# Editing a minibinder against a ribosomal protein acetyltransferase

The surface that the binder covered was a patchwork of strands, loops and helices, with aromatic and aliphatic side chains lying among acidic ones. It belonged to the [ribosomal protein bS18]-alanine N-acetyltransferase from Eubacteriales, and our 87-residue minibinder met it mainly through helices 1 and 4.

The target, possibly one domain of the full protein: MRADVSYISEIYQLEQDCFKTPWPLEVLYEDICVNHNIYFVIKENGRVVGYAGMWMILDEAHINNICIRREFRKKGYAHRLMERLIEEAYALGADSMTLEVRVSNFRAINLYKDFDFEIEGVRKGYYADNKEDAFIMWKQGIKREMEMLKMEYK

The starting binder: SIIAMLEYLKEVALSMVRTKAYRTGLGGIPEQLKFMKELADVFIERVKNGEKPKAEDVFNELKDKYKEELDDDELDLVEYVFVMVFQ

Co-folded model of the target and the binder:
Amino acid sequence: MRADVSYISEIYQLEQDCFKTPWPLEVLYEDICVNHNIYFVIKENGRVVGYAGMWMILDEAHINNICIRREFRKKGYAHRLMERLIEEAYALGADSMTLEVRVSNFRAINLYKDFDFEIEGVRKGYYADNKEDAFIMWKQGIKREMEMLKMEYK
Amino acid sequence: SIIAMLEYLKEVALSMVRTKAYRTGLGGIPEQLKFMKELADVFIERVKNGEKPKAEDVFNELKDKYKEELDDDELDLVEYVFVMVFQ
């Protein structure tokens, strides 16, 4: 479901759990609530167990965050968030999606490969905290993919 | 309009450079935001004046102004985001 200010506290807690370099609360608030960027939460039994966010730049969607609370991983929640982001990106006119990911984050890289993201570049030393490289991953052809899905269900 | 779209892209670029700097552990965030704001403002003003600027050219024209305030990694992030958002 689309995130708004009511989820800030729960999203902030998820940030602390998911990232070595979490956003401060002020930054999270501004990105979700003031800048009107696109965020979704996923819940189990009324509790927020994950969130994801992206920016739209013309016909490109740029994923900034996807994270699942540790205790709820491996239950398909990350896949459901990815599906929701791709559907929204398509609805908003995107044909491609991109992201940066630590080269050591094998779980995230495998998730993105499941959605046909491919590694297309490397930014050396991108993560200043430990000098880790980033893979730059791209998903192409979202409009064609969504057209094919429509044809399969008729 | 195109100017309204560019003003939106300016807000996206400011958000992106700030959040990516935090995620990557870079410092110099106020100075990065100052530089991104000037880059966007110059780009938009040239479009208003009927020009068709390229983001790489605008960045390269202004980067020396900020070399005393930002290190190479911080300048690289600003360039990455600016070029990504404005082409």

Every structure and every change in binding here was computed, and none was measured. Each mutant carried one edit and was compared with the parent, meaning the best design up to that point.

## R18L

In the R18L mutant, the predicted interaction with the target was preserved. The binder's Arg18, on helix 1, had rested against the target's Val27 and formed a salt bridge with Glu30. Leucine kept only the Val27 contact, which suggested that the bridge was dispensable. We kept the parent.

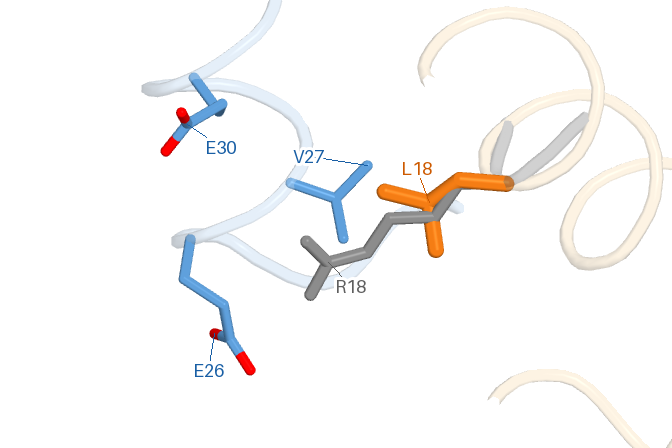
R18L near the target's Glu26, Val27 and Glu30, with the old side chain in gray, the new one in orange and target residues in blue. The close-ups each come from a single predicted structure, whose polar contacts are dashed; some don't hold up in repeat predictions, and the text doesn't count them.

## Y80N

The binder with Y80N was a weaker predicted hit than the parent and was set aside. On helix 4, Tyr80 had hydrogen-bonded to the target's Glu100 and packed against Glu100, Arg123 and Tyr126. The much smaller asparagine reached only Arg123, and the binder's nearby Leu77 also lost touch with Tyr126. Either the ring or its hydroxyl could have been what was missed.

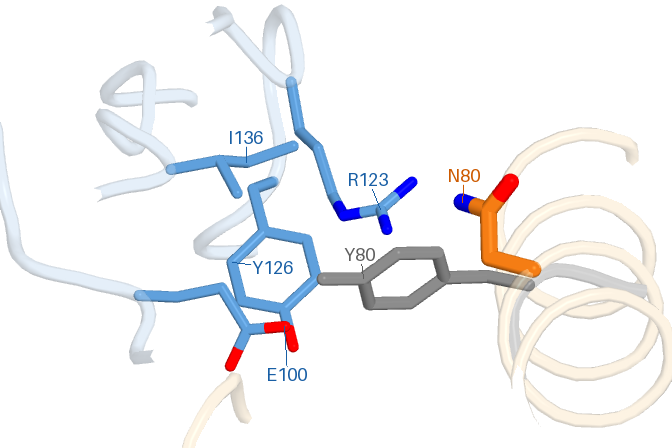
Y80N with the target's Glu100, Arg123, Tyr126 and Ile136.

## K20I

With K20I in place, the target was predicted to be engaged about as well as by the parent. Lys20, on helix 1, gave up its salt bridge to the target's Glu100, and isoleucine leaned on the target's Tyr126 instead. Contacts also shifted along the helix. New packing may have offset the lost charge pair, but the parent stayed.

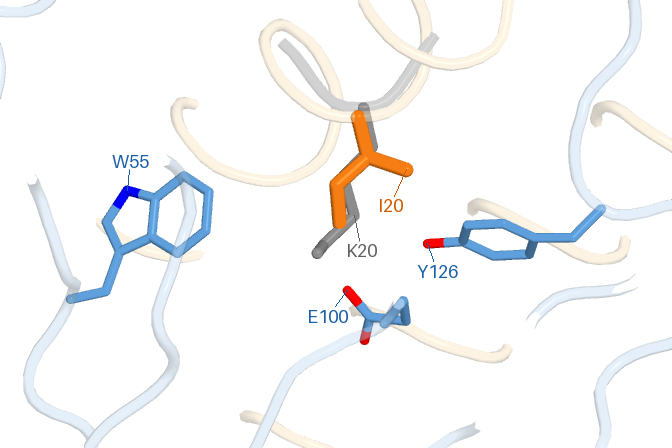
K20I with the target's Trp55, Glu100 and Tyr126.

## R18E

The R18E mutant's modelled grip was no tighter or looser than before, so we kept arginine. Glutamate lost the packing on the target's Val27 and put a negative charge near Glu30, where the salt bridge had been. That even a charge reversal was tolerated suggested that this position contributed little.

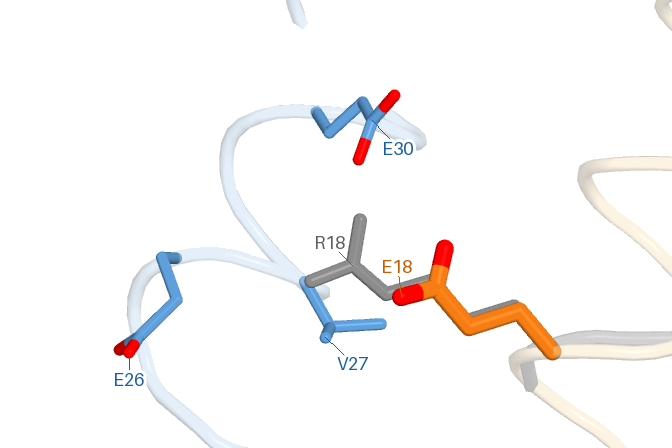
R18E with the target's Glu26, Val27 and Glu30.

## Y80F

The Y80F mutant was predicted to be about as good a binder as the parent. Phenylalanine lacks the hydroxyl, so the hydrogen bond to the target's Glu100 disappeared, while the packing on Glu100, Arg123 and Tyr126 survived. Set beside Y80N, this pointed to the ring as the useful part. Tyr80 remained.

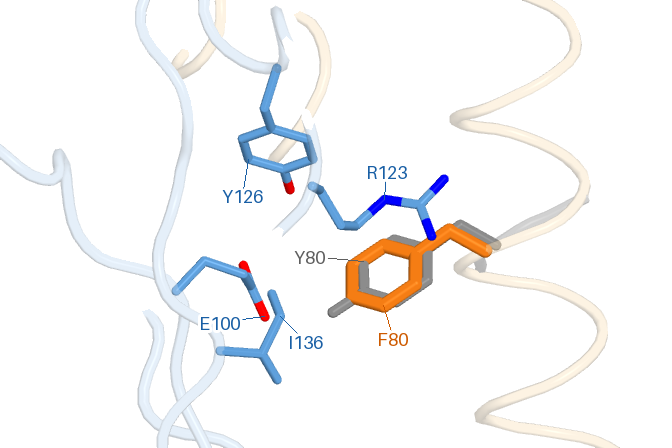
Y80F with the target's Glu100, Arg123, Tyr126 and Ile136.

## Y22W

In the Y22W mutant, the computed interaction was weakened, and the edit was dropped. Tyr22, on helix 1, had lain against the target's Pro24 and Val27, and the larger tryptophan touched the same residues. The contacts did not explain the loss.

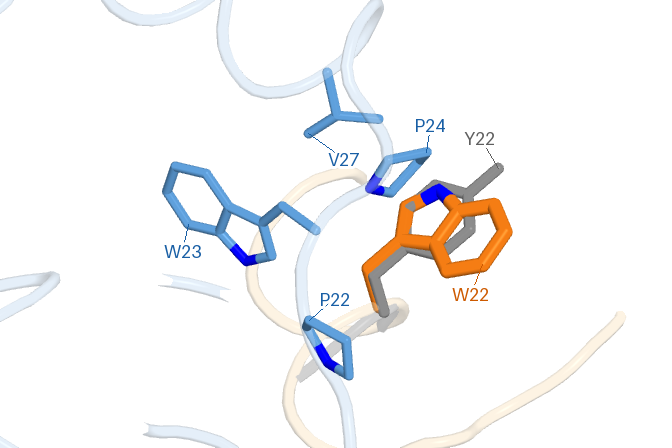
Y22W with the target's Pro22, Trp23, Pro24 and Val27.

## S15R

S15R gave a predicted hit comparable to the parent. Ser15, on helix 1, had hydrogen-bonded to the target's Asp31 and Asn35. Arginine kept the bond to Asn35 and packed on Asn35 and Trp55, but the binder's Met5, Tyr8 and Arg18 lost contacts. Gains and losses may have cancelled, and serine stayed.

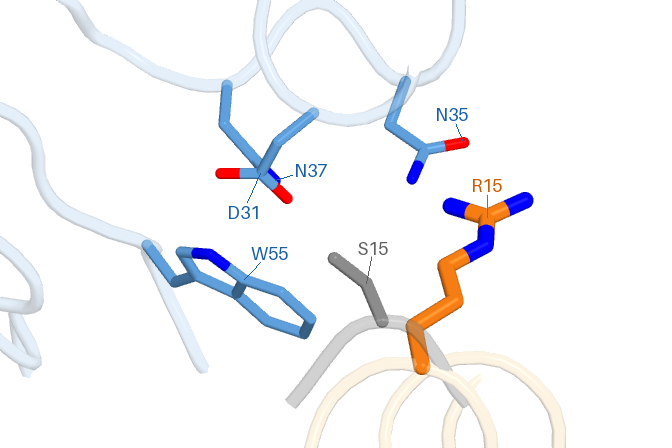
S15R with the target's Asp31, Asn35, Asn37 and Trp55.

## V12L

With V12L in place, the target was predicted to be engaged better than by the parent. Val12, on helix 1, had touched the target's Ile57, and the longer leucine reached Trp55 as well. Fuller cover of this hydrophobic patch probably outweighed what was lost elsewhere, including hydrogen bonds from the binder's Tyr8 and Ser15. This mutant became the parent.

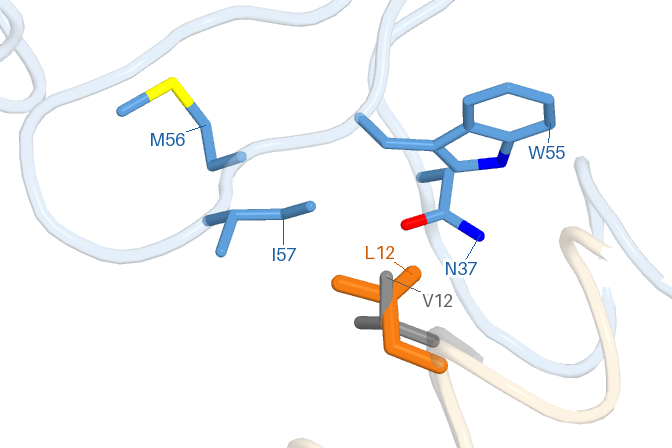
V12L with the target's Asn37, Trp55, Met56 and Ile57.

## R23W

The R23W mutant's predicted grip was far looser than before, and we discarded it. The binder's Arg23, late in helix 1, had formed a salt bridge with the target's Glu15, hydrogen-bonded to Thr21 and Asn65, and packed on Phe19 and Trp23. Tryptophan still packed in this site but made none of those polar links. Bulk apparently could not replace them.

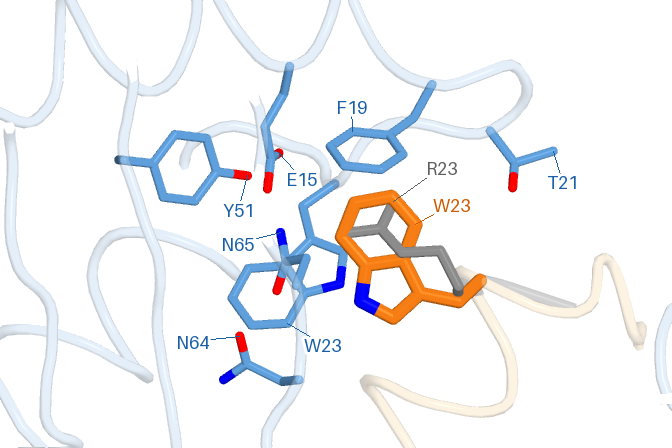
R23W with the target's Glu15, Phe19, Thr21, Trp23 and Asn65.

## R23F

The R23F mutant was also predicted to be a far worse binder than the parent. Phenylalanine lay against the target's Trp23, Asn64 and Asn65, with no charge to offer Glu15 and no bonds to Thr21. As with tryptophan, the backbone hydrogen bond from the binder's Thr19 to the target's Trp23 vanished too. Arginine stayed.

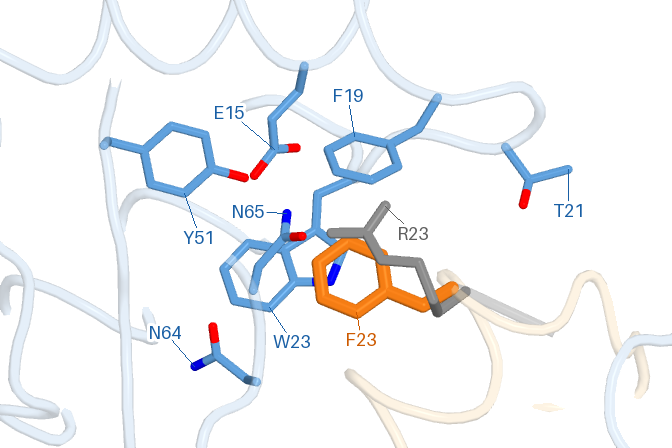
R23F with the target's Glu15, Thr21, Trp23, Asn64 and Asn65.

## M84F

In the M84F mutant, the modelled interaction was weakened. Met84, on helix 4, had packed on the target's His62, and phenylalanine added Ile57, Thr98 and Trp138. The longer list of contacts did not account for the result, although a rigid ring may have fitted less comfortably than a flexible chain. We kept methionine.

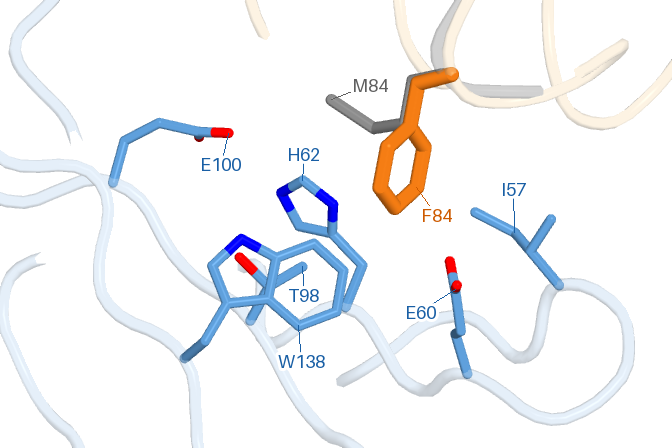
M84F with the target's Ile57, His62, Thr98 and Trp138.

## R23K

The binder with R23K was a weaker predicted hit than the parent and went no further. Lysine kept the positive charge and a backbone hydrogen bond to the target's Thr21, and it bonded to the backbone of Asn64. Yet it missed the Glu15 salt bridge and the aromatic packing. The site seemed to need arginine's reach and flat guanidinium group as well as its charge.

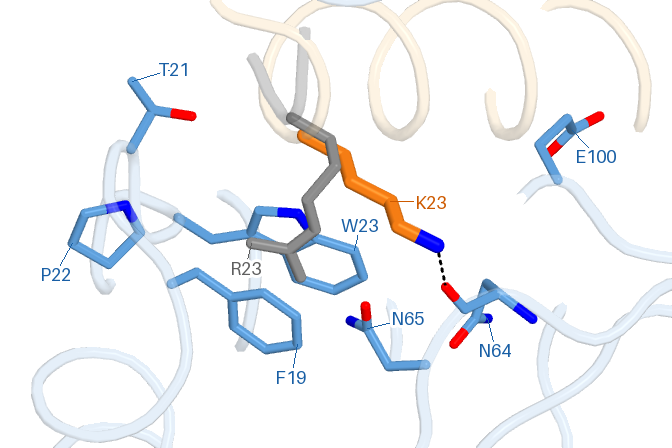
R23K with the target's Phe19, Thr21, Trp23, Asn64 and Asn65.

## Y80R

With Y80R in place, the target was predicted to be engaged far worse than by the parent. Arginine still touched the target's Tyr126, but it lost tyrosine's contacts with Glu100 and brought a positive charge close to Arg123. Repulsion on top of the missing ring could explain the size of the drop. Tyrosine was retained.

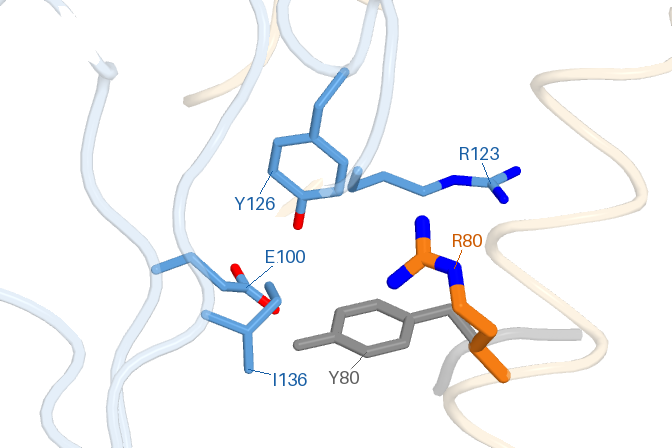
Y80R with the target's Glu100, Arg123, Tyr126 and Ile136.

## R23Q

The R23Q mutant's computed grip was looser than before, so the parent stood. Glutamine, shorter and neutral, replaced arginine's whole network with a hydrogen bond to the backbone of the target's Asn64. Like lysine, it cost less than the aromatic rings had, perhaps because it could still satisfy a polar group in this site.

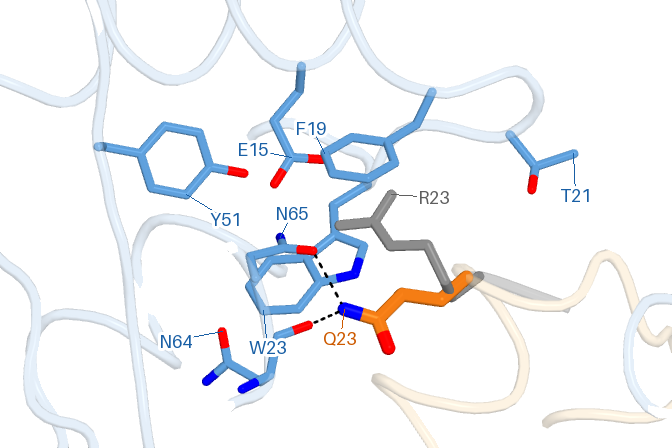
R23Q with the target's Glu15, Phe19, Thr21, Trp23 and Asn64.

## T24V

The T24V mutant was predicted to bind about as well as the parent. At the end of helix 1, valine matched threonine's packing on the target's Tyr126 and Tyr127. It kept the backbone hydrogen bond with Ala128 and lost the one with Asp129. The two side chains share a shape, which seemed to matter more than the hydroxyl. The edit was not carried forward.

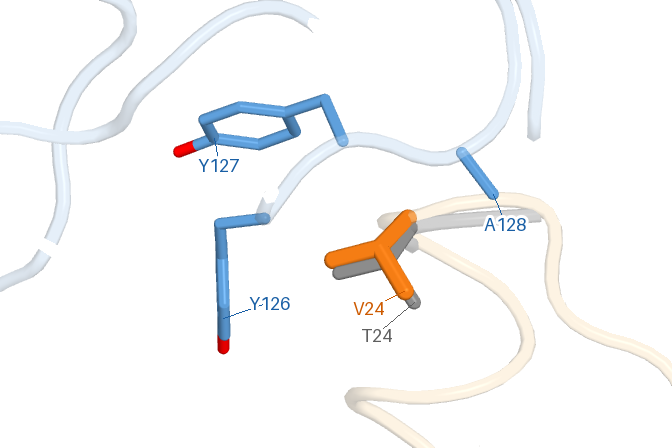
T24V with the target's Tyr126, Tyr127 and Ala128.

## L12R

In the L12R mutant, the predicted interaction was weakened. Arginine packed on the target's Trp55 and Ile57, as leucine had, and added a hydrogen bond to Asn37, while the binder's Ser15 lost its bond to Asp31. A charged group was probably a poor match for this hydrophobic patch. Leucine stayed.

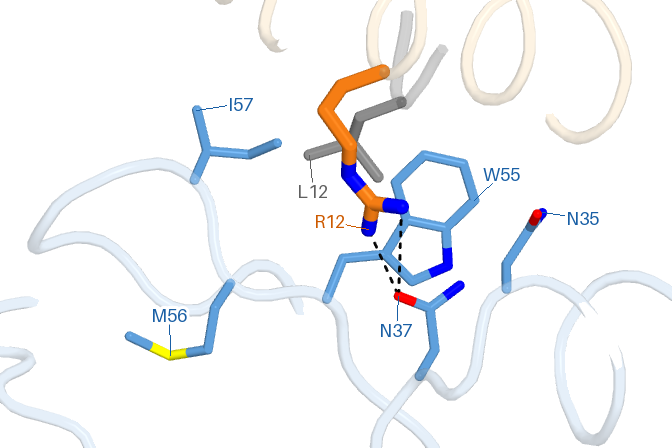
L12R with the target's Asn37, Trp55 and Ile57.

## K20A

K20A gave a weaker predicted hit than the parent and was dropped. Alanine lost the salt bridge to the target's Glu100 and only grazed Tyr126, and the binder's Leu12 slipped off Ile57. Isoleucine had been tolerated here on the earlier parent, so the position seemed to need either the charge pair or enough bulk to pack.

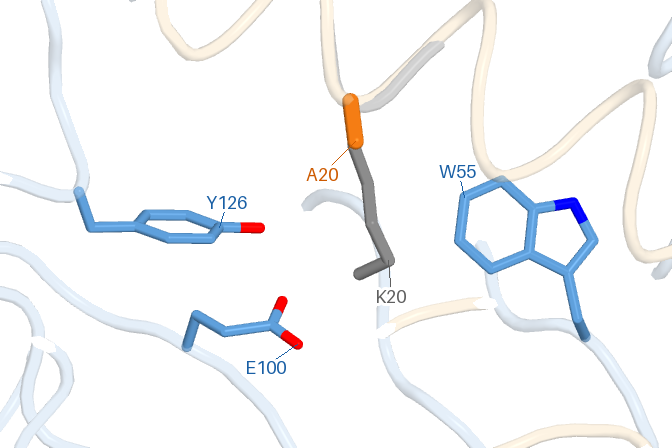
K20A with the target's Trp55, Glu100 and Tyr126.

## T19M

With T19M in place, the target was predicted to be engaged better than by the parent. Thr19, on helix 1, had packed on the target's Trp23 and Trp55, with a backbone hydrogen bond to Trp23. Methionine kept all of this and extended to Val27 and Asp31, probably filling the space more completely. The binder's Ser15 switched from Asp31 to Asn35, and its Arg23 lost the bond to Asn65. We carried this edit forward.

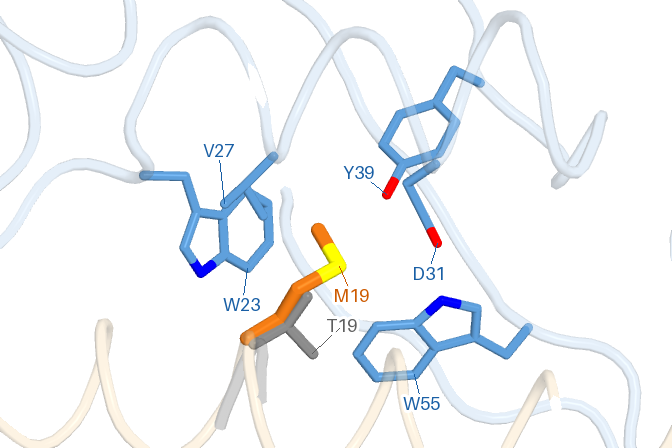
T19M with the target's Trp23, Val27, Asp31, Tyr39 and Trp55.

## The resulting design

The best design overall combined V12L and T19M. It was predicted to bind far better than the starting binder, and its interface was modelled with confidence.

Its sequence: SIIAMLEYLKELALSMVRMKAYRTGLGGIPEQLKFMKELADVFIERVKNGEKPKAEDVFNELKDKYKEELDDDELDLVEYVFVMVFQ

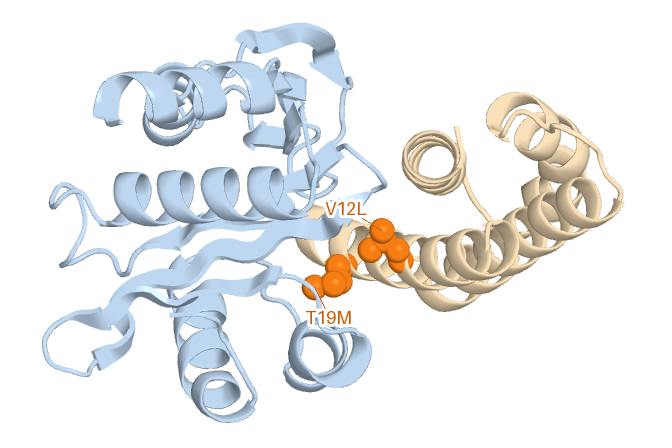
The final complex, with the target in pale blue, the binder in pale orange and the side chains changed by V12L and T19M as orange spheres.

## What this target wanted from a binder

The predictions favored arginine at binder position 23, pairing with the target's Glu15, bonding to Thr21 and packing on Phe19 and Trp23. Every replacement tried did worse, the aromatic ones most of all. They also favored an aromatic ring at binder position 80, with or without a hydroxyl, against the target's Glu100, Arg123 and Tyr126.

The predicted gains came from longer nonpolar side chains around the target's Trp55, namely leucine at binder position 12 and methionine at 19, on either side of the untested Met16. Binder position 20 did well with either lysine or isoleucine, while positions 15, 18 and 24 tolerated the changes tried.

The choices to avoid, by these predictions, were arginine at binder positions 12 and 80, small side chains at 20 and 80, and the bulkier tryptophan at 22 and phenylalanine at 84. Added size was favored only where its shape and chemistry appeared to suit the surface opposite.